Target, a DUF2642 domain-containing protein from Bacillales: MSHIEWTLSDPFVYQGLLELEGEMIGIQTTRGTLRGKLESVQPDHIMVEMGGRLFSVRVAQIIWFYRDEDDKKHHE

Starting nanobody, numbered sequentially along the chain: QVQLVESGGGLVQVGGSLRLSCVVSGSVSGIKSMGWYRQAPGKRREMVADITGKGYLVYAGSVKGRFTISRDNAKKTSYLQMNNVKPEDTGVYYCRLLTRDKYWGQGTQVTVSS

Predicted structure:
């Protein structure tokens, strides 16, 4: 029986995304930014819900991500 | 109600082998992943290996080719086979189960000595 195996040179990205599963997150990808609810995490992609639609985002295209809070107000 | 109990930790010589076990008790459904993490003194807890809900195997590059994760669904047990251990493998190893909730075991110490 064959199986799919992944080796992660930086497992902290995968680990960090797993810790945010179920939460609103912001993501900078190589092609733009997006914000939504992190619905699932896999080693090669995540599923993000935005505006009632579920998007598959490649982990390899994520530059940074963060736990998203309410829109920033005028501070600083 | 759901508990994870690790066992199999201890002292092992450099280049040796050790097998860790994690037994899940209680009712569990909807498993999204089941994995092993480790934490060395002064470092943050890092993923070592994980089995996704679809059965994909995920390894940290630092253990590639040396560690093998597996599970026995009938026994509700996850295993981490640690081969050719190195000093940097020393730490507390935690079993983690992800469903709708996150569950952690108590941890088991692995110490690699020369």
């Amino acid at each position: 029986m064959s199986h799919i195996e992944w080796t992660l040179s930086d497992p902290f990205v995968y680990q960090g995304l797993l810790e945010l599963e179920g939460e609103m997150i912001g993501i900078q990808t190589t092609r733009g930014t997006l914000r939504g609810k992190l619905e699932s995490v896999q080693p090669d992609h995540i599923m993000v819900e935005m505006g009632g639609r579920l998007f598959s985002v490649r982990v390899a295209q994520i530059i940074w991500f963060y736990r998203d809070e309410d829109d920033k107000k005028h501070h600083e | 109600q759901v508990q994870l109990v690790e066992s199999g930790g201890g002292l092992v010589q450099v280049g040796g082998s050790l097998r860790l076990s994690c037994v899940v008790s209680g009712s569990v459904s909807g498993i999204k992943s089941m994995g092993w993490y480790r934490q060395a003194p002064g470092k943050r807890r890092e993923m070592v290996a994980d089995i996704t809900g679809k059965g994909y195997l995920v390894y940290a590059g630092s253990v590639k080719g040396r560690f093998t994760i597996s599970r026995d669904n009938a026994k509700k047990t996850s295993y981490l086979q640690m081969n050719n251990v190195k000093p940097e493998d020393t730490g507390v190893y935690y079993c983690r189960l992800l469903t709708r909730d996150k569950y952690w075991g108590q941890g088991t110490q692995v110490t690699v000595s020369s």

All structures and changes in binding described here are computed, not measured.

## Design 1

Q: Are Lys54Asn and Leu57Tyr, both in CDR2, predicted to render the binder less effective?

A: No, more effective, and both are carried forward. Lys54 has no stable contact, while Asn54 grazes the target's Gln42. Like leucine, Tyr57 rests against the target's His3 and Glu5 and makes backbone hydrogen bonds with Ile4 and Trp6. These similar contacts leave the gain unexplained.

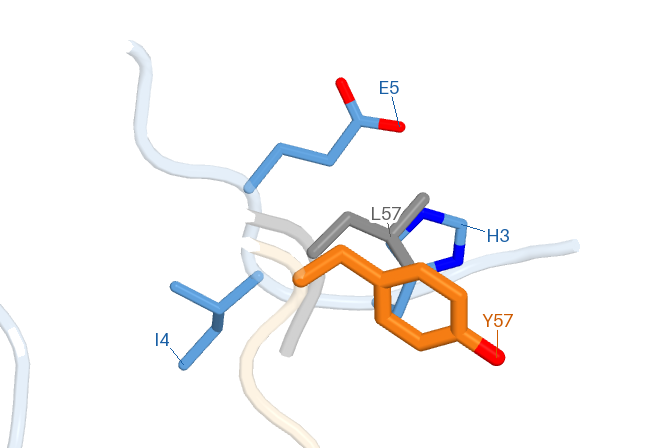
Leu57Tyr beside target His3, Ile4 and Glu5, with the old side chain gray, the new one orange and target residues blue. The close-ups each come from a single predicted structure, whose polar contacts are dashed; the text goes by what most predictions agree on, which may be fewer bonds.

## Design 2

Q: Is the Val58Leu, Tyr59Pro variant likely to gain or lose affinity?

A: Likely to lose a great deal, and no reliable pose emerges. In CDR2, Val58 nestles against the target's Leu8, Tyr14 and Pro43, while Tyr59 pairs its backbone with Trp6 and Leu8. Leucine may fit poorly, and proline lacks the amide hydrogen such pairing uses.

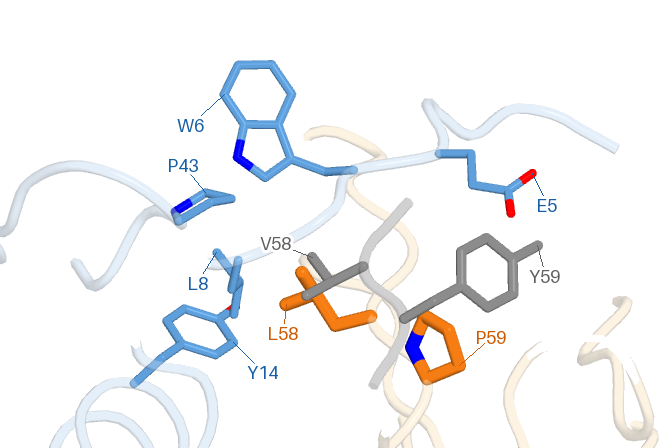
Val58Leu and Tyr59Pro with target Glu5, Trp6, Leu8, Tyr14 and Pro43.

## Design 3

Q: What happens to predicted binding with Thr52Ala and Tyr57Ser?

A: It gets far weaker, with no dependable placement. Alanine lacks the hydroxyl with which CDR2's Thr52 can hydrogen-bond to the target's Gln42, and serine offers little surface to the target's His3 and Glu5. Either could matter.

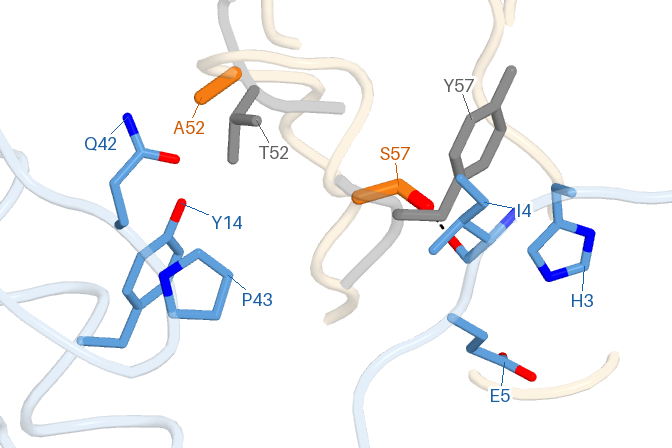
Tyr57Ser and Thr52Ala with target His3, Glu5 and Gln42.

## Design 4

Q: What would you expect Val58Asp and Lys102Pro to do to binding strength?

A: Probably weaken it greatly; the complex cannot be modelled with confidence. Aspartate brings charge to valine's largely nonpolar site. Proline removes the CDR3 lysine that forms a salt bridge and a hydrogen bond with the target's Glu19. Both are plausible causes.

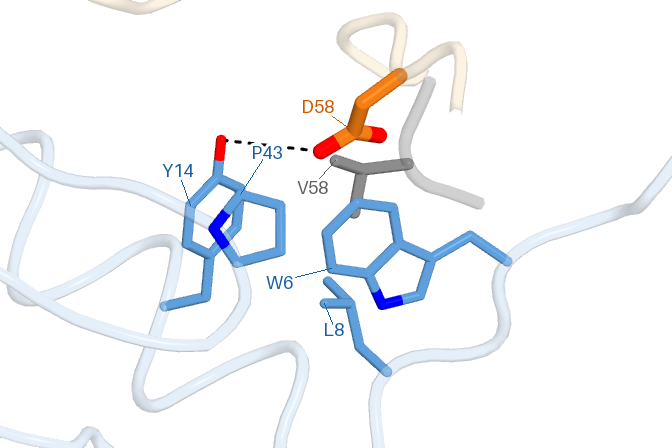
Val58Asp with target Trp6, Leu8, Tyr14 and Pro43.

## Design 5

Q: If the Tyr57Ser, Arg96Tyr variant were built, would it be expected to beat the running best?

A: Probably not; it falls far short, without a credible pose. The binder gives up its ring at 57 and the positive charge of CDR3's Arg96, which forms a salt bridge with the target's Glu19. Their effects cannot be separated.

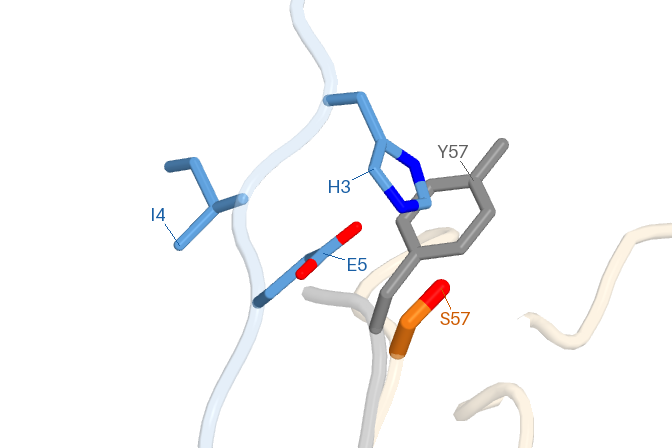
Tyr57Ser with target His3, Ile4 and Glu5.

## Design 6

Q: Would Tyr56Phe and Tyr57Thr disrupt predicted binding?

A: Yes, severely, leaving the pose uncertain. CDR2's Tyr56 lies against the target's Ile4, Trp6 and Pro43, and phenylalanine removes only its hydroxyl. Shortening residue 57 is the larger chemical change, though neither mutation is tested alone.

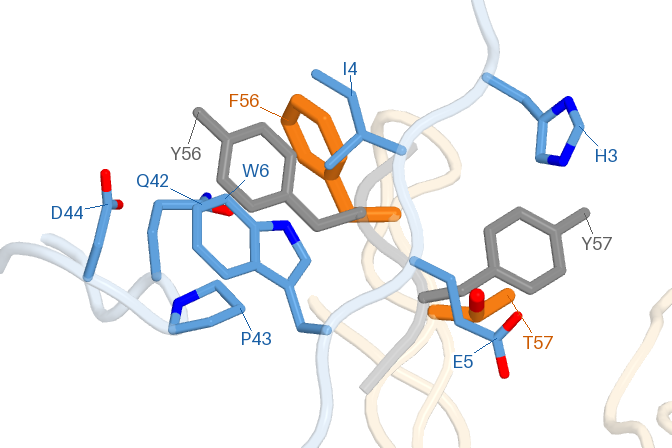
Tyr56Phe and Tyr57Thr with target His3, Ile4, Glu5, Trp6 and Pro43.

## Design 7

Q: Do Ser33Phe and Val58Phe make the binder less effective in the prediction?

A: Yes, much less, and no convincing complex forms. CDR1's Ser33 only brushes the target's Leu18, whereas Val58 sits among several target side chains. A bulky ring could crowd either site.

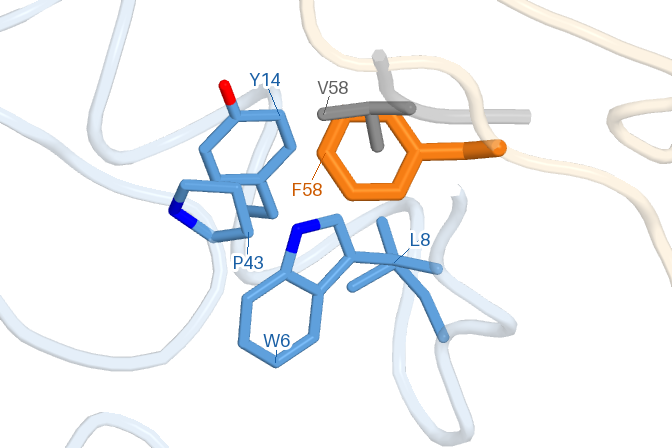
Val58Phe with target Trp6, Leu8, Tyr14 and Pro43.

## Design 8

Q: Assess whether Lys32Phe is likely to gain or lose affinity.

A: Likely to lose it. This CDR1 residue still touches the target's Glu21, but a neutral ring presumably suits that acid less than lysine does. Elsewhere, the binder's Asp50 stops packing against target Tyr14, and its Gly61 loses a backbone hydrogen bond to target Leu8.

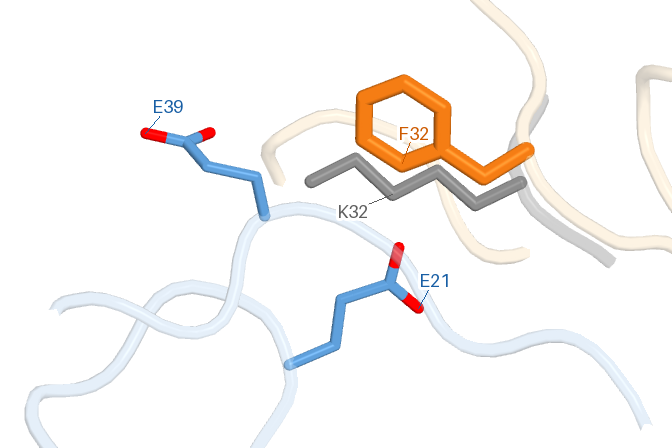
Lys32Phe with target Glu21 and Glu39.

## Design 9

Q: What happens to modelled binding if we go with Tyr59Trp?

A: It gets weaker. Trp59 keeps the backbone bonds to the target's Trp6 and Leu8 but loses tyrosine's contact with Glu5. The binder's Tyr56 also parts from target Trp6, suggesting that the larger ring unsettles its neighbors.

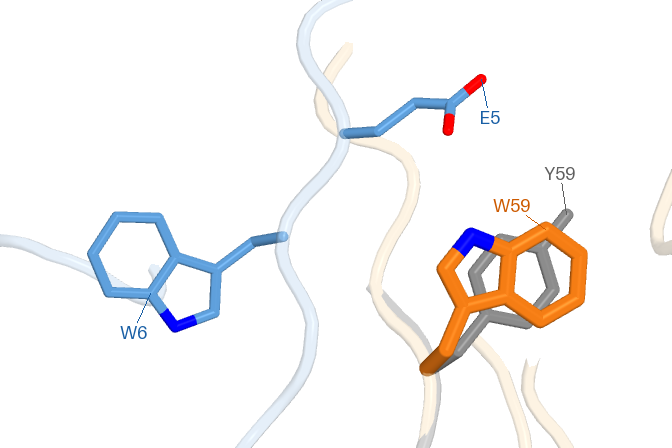
Tyr59Trp with target Glu5 and Trp6.

## Design 10

Q: What, if anything, would you expect Tyr59Asn and Leu98Phe to do to binding?

A: Probably weaken it sharply; no trustworthy pose is found. Asparagine removes the ring lying against the target's Glu5, while phenylalanine adds bulk where CDR3's Leu98 meets the target's Leu18 and Glu21. Either may be responsible.

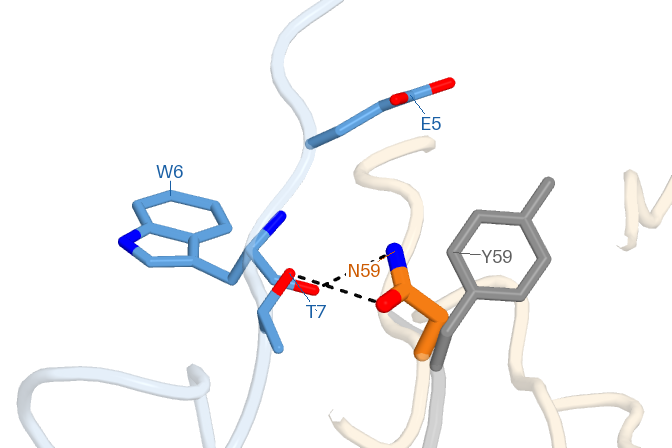
Tyr59Asn with target Glu5, Trp6 and Thr7.

## Design 11

Q: Would a Leu98Ile variant be predicted to beat the running best?

A: Most likely, yes, and it becomes the running best. Ile98 keeps the hydrophobic contact with the target's Leu18 but leaves Glu21. The binder's Lys102 moves its hydrogen bond from the backbone of target Glu19 to that of Glu21 and no longer sits near target Arg67. Relief of that charge repulsion may explain the gain.

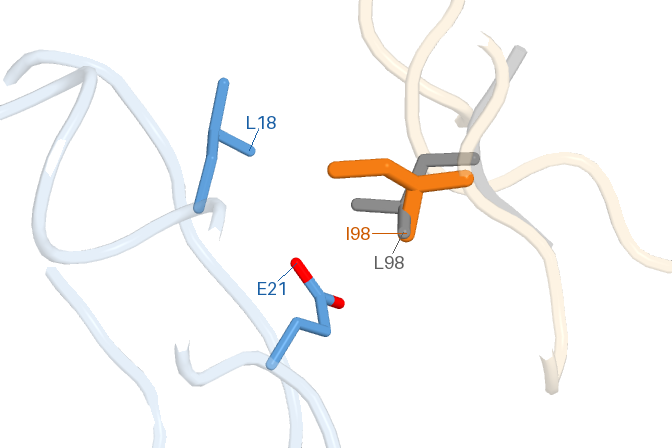
Leu98Ile with target Leu18 and Glu21.

## Design 12

Q: Is Asp50Glu expected to disrupt binding?

A: Yes, predicted binding weakens. In CDR2, Glu50 still hydrogen-bonds to the target's Tyr14, but the binder's Val58 loses contact with that ring, and its Thr52 stops packing against target Gln42. The longer side chain may push the surfaces apart.

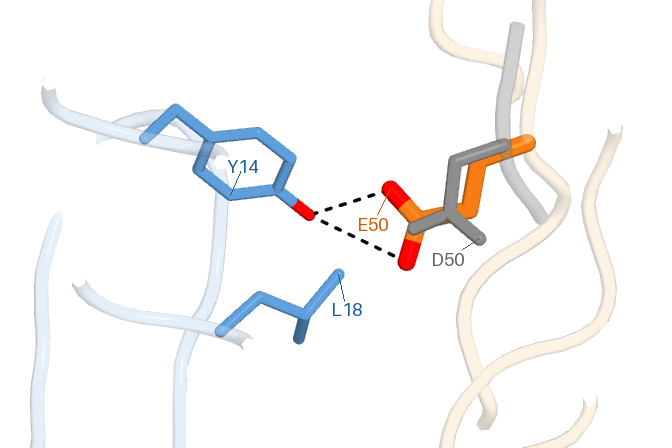
Asp50Glu with target Tyr14 and Leu18.

## Design 13

Q: Is Val58Phe alone predicted to render the binder less effective?

A: Yes, far less, with no reliable pose. Valine fits among the target's Trp6, Leu8, Tyr14 and Pro43. Together with the leucine and aspartate variants, this suggests a tight pocket suited to a small, branched, nonpolar residue.

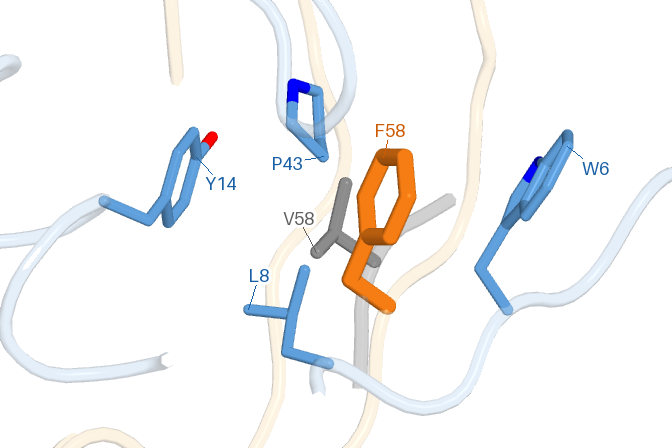
Val58Phe with target Trp6, Leu8, Tyr14 and Pro43.

## Design 14

Q: Is the Tyr57Gln, Ile98Asn variant likely to gain or lose affinity?

A: Likely to lose it. Gln57 retains tyrosine's contacts, including those with the target's His3 and Glu5, perhaps because it reaches farther than serine or threonine. Asn98 trades hydrophobic packing on the target's Leu18 for a hydrogen bond to its backbone, possibly a poor exchange, though neither mutation is isolated.

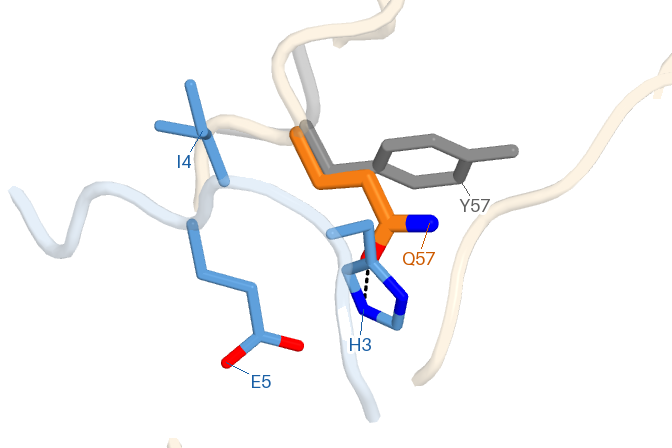
Tyr57Gln with target His3, Ile4 and Glu5.

## Design 15

Q: What happens to predicted binding with Tyr59Met?

A: It gets weaker. Met59 preserves the backbone pairing and the contact with the target's Glu5. The binder's Thr52 loses hold of target Gln42, but other contacts appear, including binder Lys64 hydrogen-bonding to target Thr7. The contacts give no clear explanation.

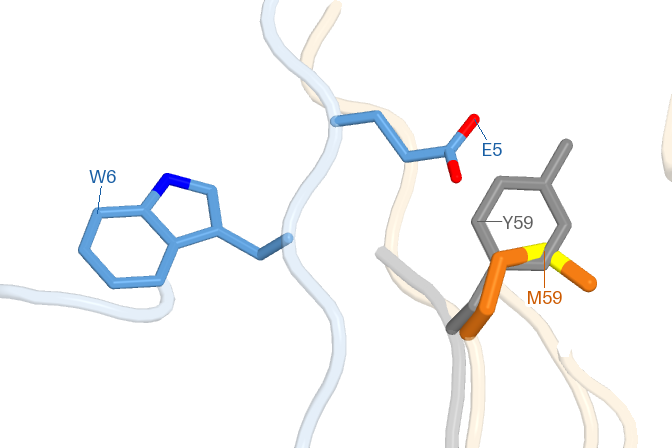
Tyr59Met with target Glu5 and Trp6.

## Design 16

Q: What would you expect Tyr57Ser and Ile98Thr to do to binding strength?

A: Probably weaken it greatly, leaving no dependable pose. Threonine offers the target's Leu18 less nonpolar surface, and serine offers its His3 and Glu5 little to rest on. Every serine or threonine at 57 has fared this way, though always alongside another mutation.

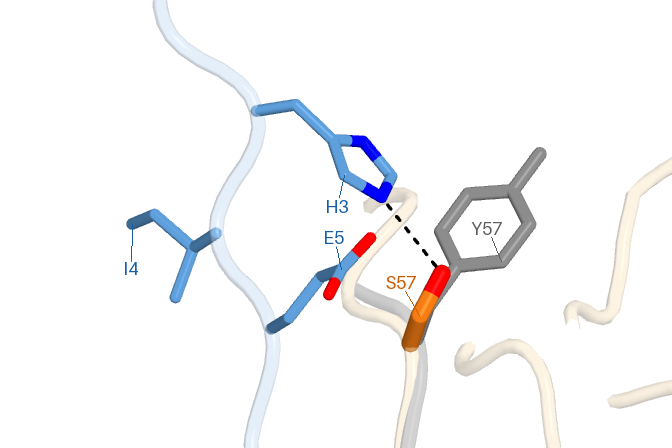
Tyr57Ser with target His3, Ile4 and Glu5.

## Design 17

Q: If built, would the Tyr56Arg, Arg96Gln variant be expected to beat the running best?

A: Probably not; it falls far short. Arg56 gains a salt bridge to the target's Asp44 but gives up tyrosine's packing on Ile4 and Trp6. Gln96 loses the salt bridge to the target's Glu19. The new ion pair apparently cannot repay the combined losses.

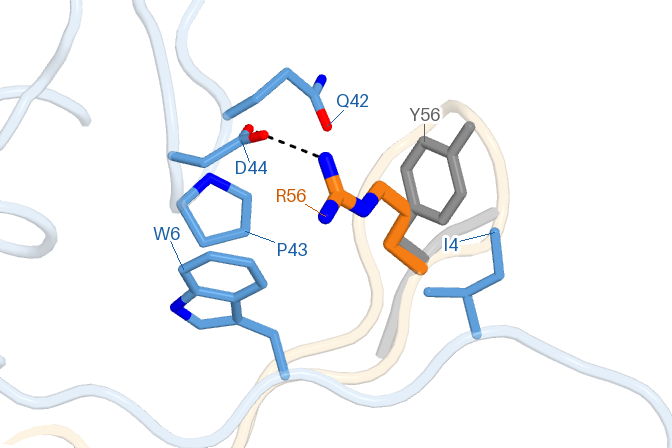
Tyr56Arg with target Ile4, Trp6 and Asp44.

## Design 18

Q: Would Gly30Ser and Asn54Phe disrupt predicted binding?

A: No, they enhance it, and both are kept. CDR1's residue 30 has no stable target contact before or after. Where Asn54 only skims the target's Gln42, Phe54 lies across Gln42, His45 and Met47. The binder's Lys32 also gains a salt bridge to target Glu21. The ring's added packing is a plausible cause, but is not tested alone.

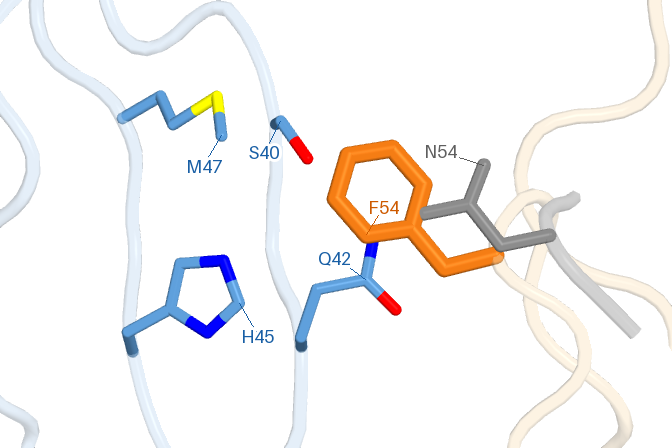
Asn54Phe with target Gln42, His45 and Met47.

## Design 19

Q: Is Gly55Arg predicted to make the binder less effective?

A: Yes, so glycine stays. In CDR2, Arg55 turns a glancing contact with the target's His3 and Ile4 into packing, plus a backbone hydrogen bond to Ile4. However, the binder's Phe54 leaves target Gln42 and His45, and its Lys32 loses the salt bridge. The loop may need glycine's flexibility to seat Phe54.

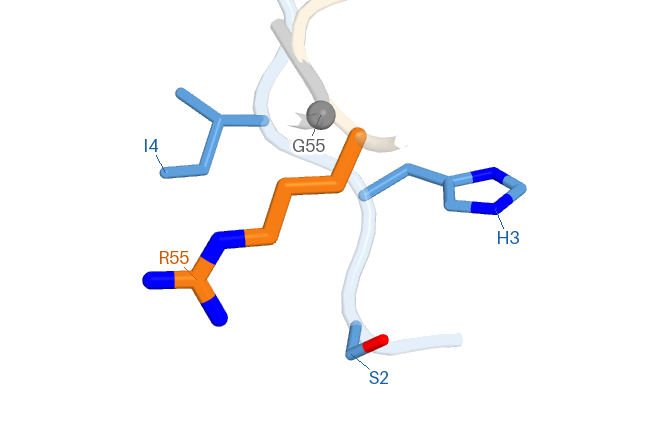
Gly55Arg with target Ser2, His3 and Ile4.

## What this target wants

The best overall is Design 18: QVQLVESGGGLVQVGGSLRLSCVVSGSVSSIKSMGWYRQAPGKRREMVADITGFGYYVYAGSVKGRFTISRDNAKKTSYLQMNNVKPEDTGVYYCRLITRDKYWGQGTQVTVSS

It differs from the start by Gly30Ser, Lys54Phe, Leu57Tyr and Leu98Ile. Its predicted binding is far better, and its modelled interface is moderately confident.

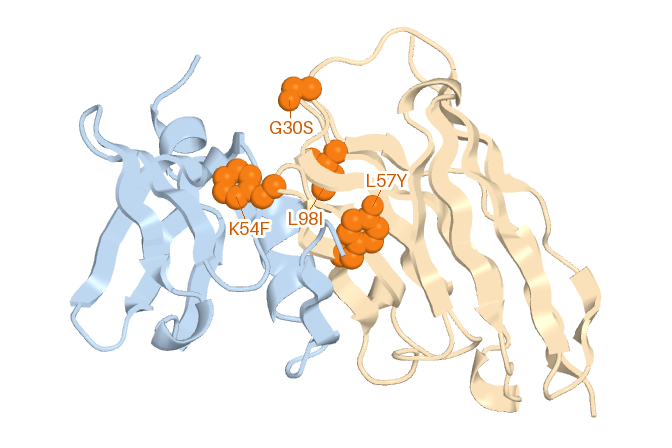
The final complex, with the target pale blue, the binder pale orange and side chains that differ from the start as orange spheres.

The predictions favor a CDR2 whose residues 57 and 59 pair backbones with the target's Ile4, Trp6 and Leu8, with tyrosines at 56, 57 and 59 and a compact valine at 58. Nearby, they favor Asp50 facing target Tyr14, Thr52 bonding to target Gln42, and Phe54, next to Gly55, covering target His45 and Met47.

Elsewhere, they favor isoleucine at 98 against target Leu18, and positive side chains at 32, 96 and 102 facing the target's Glu19, Glu21 and Glu23. Framework residues 37 and 44 to 47 meet the target's Phe12, Tyr14 and Gln15, but their preferences are untested.

The predictions argue against bulk at 58, a longer acid at 50, phenylalanine at 32, arginine at 55, and tryptophan or methionine at 59. On evidence from paired mutations only, they also disfavor charge at 58, short polar residues at 57 or 98, proline in the paired backbone, and removing CDR3's positive charges.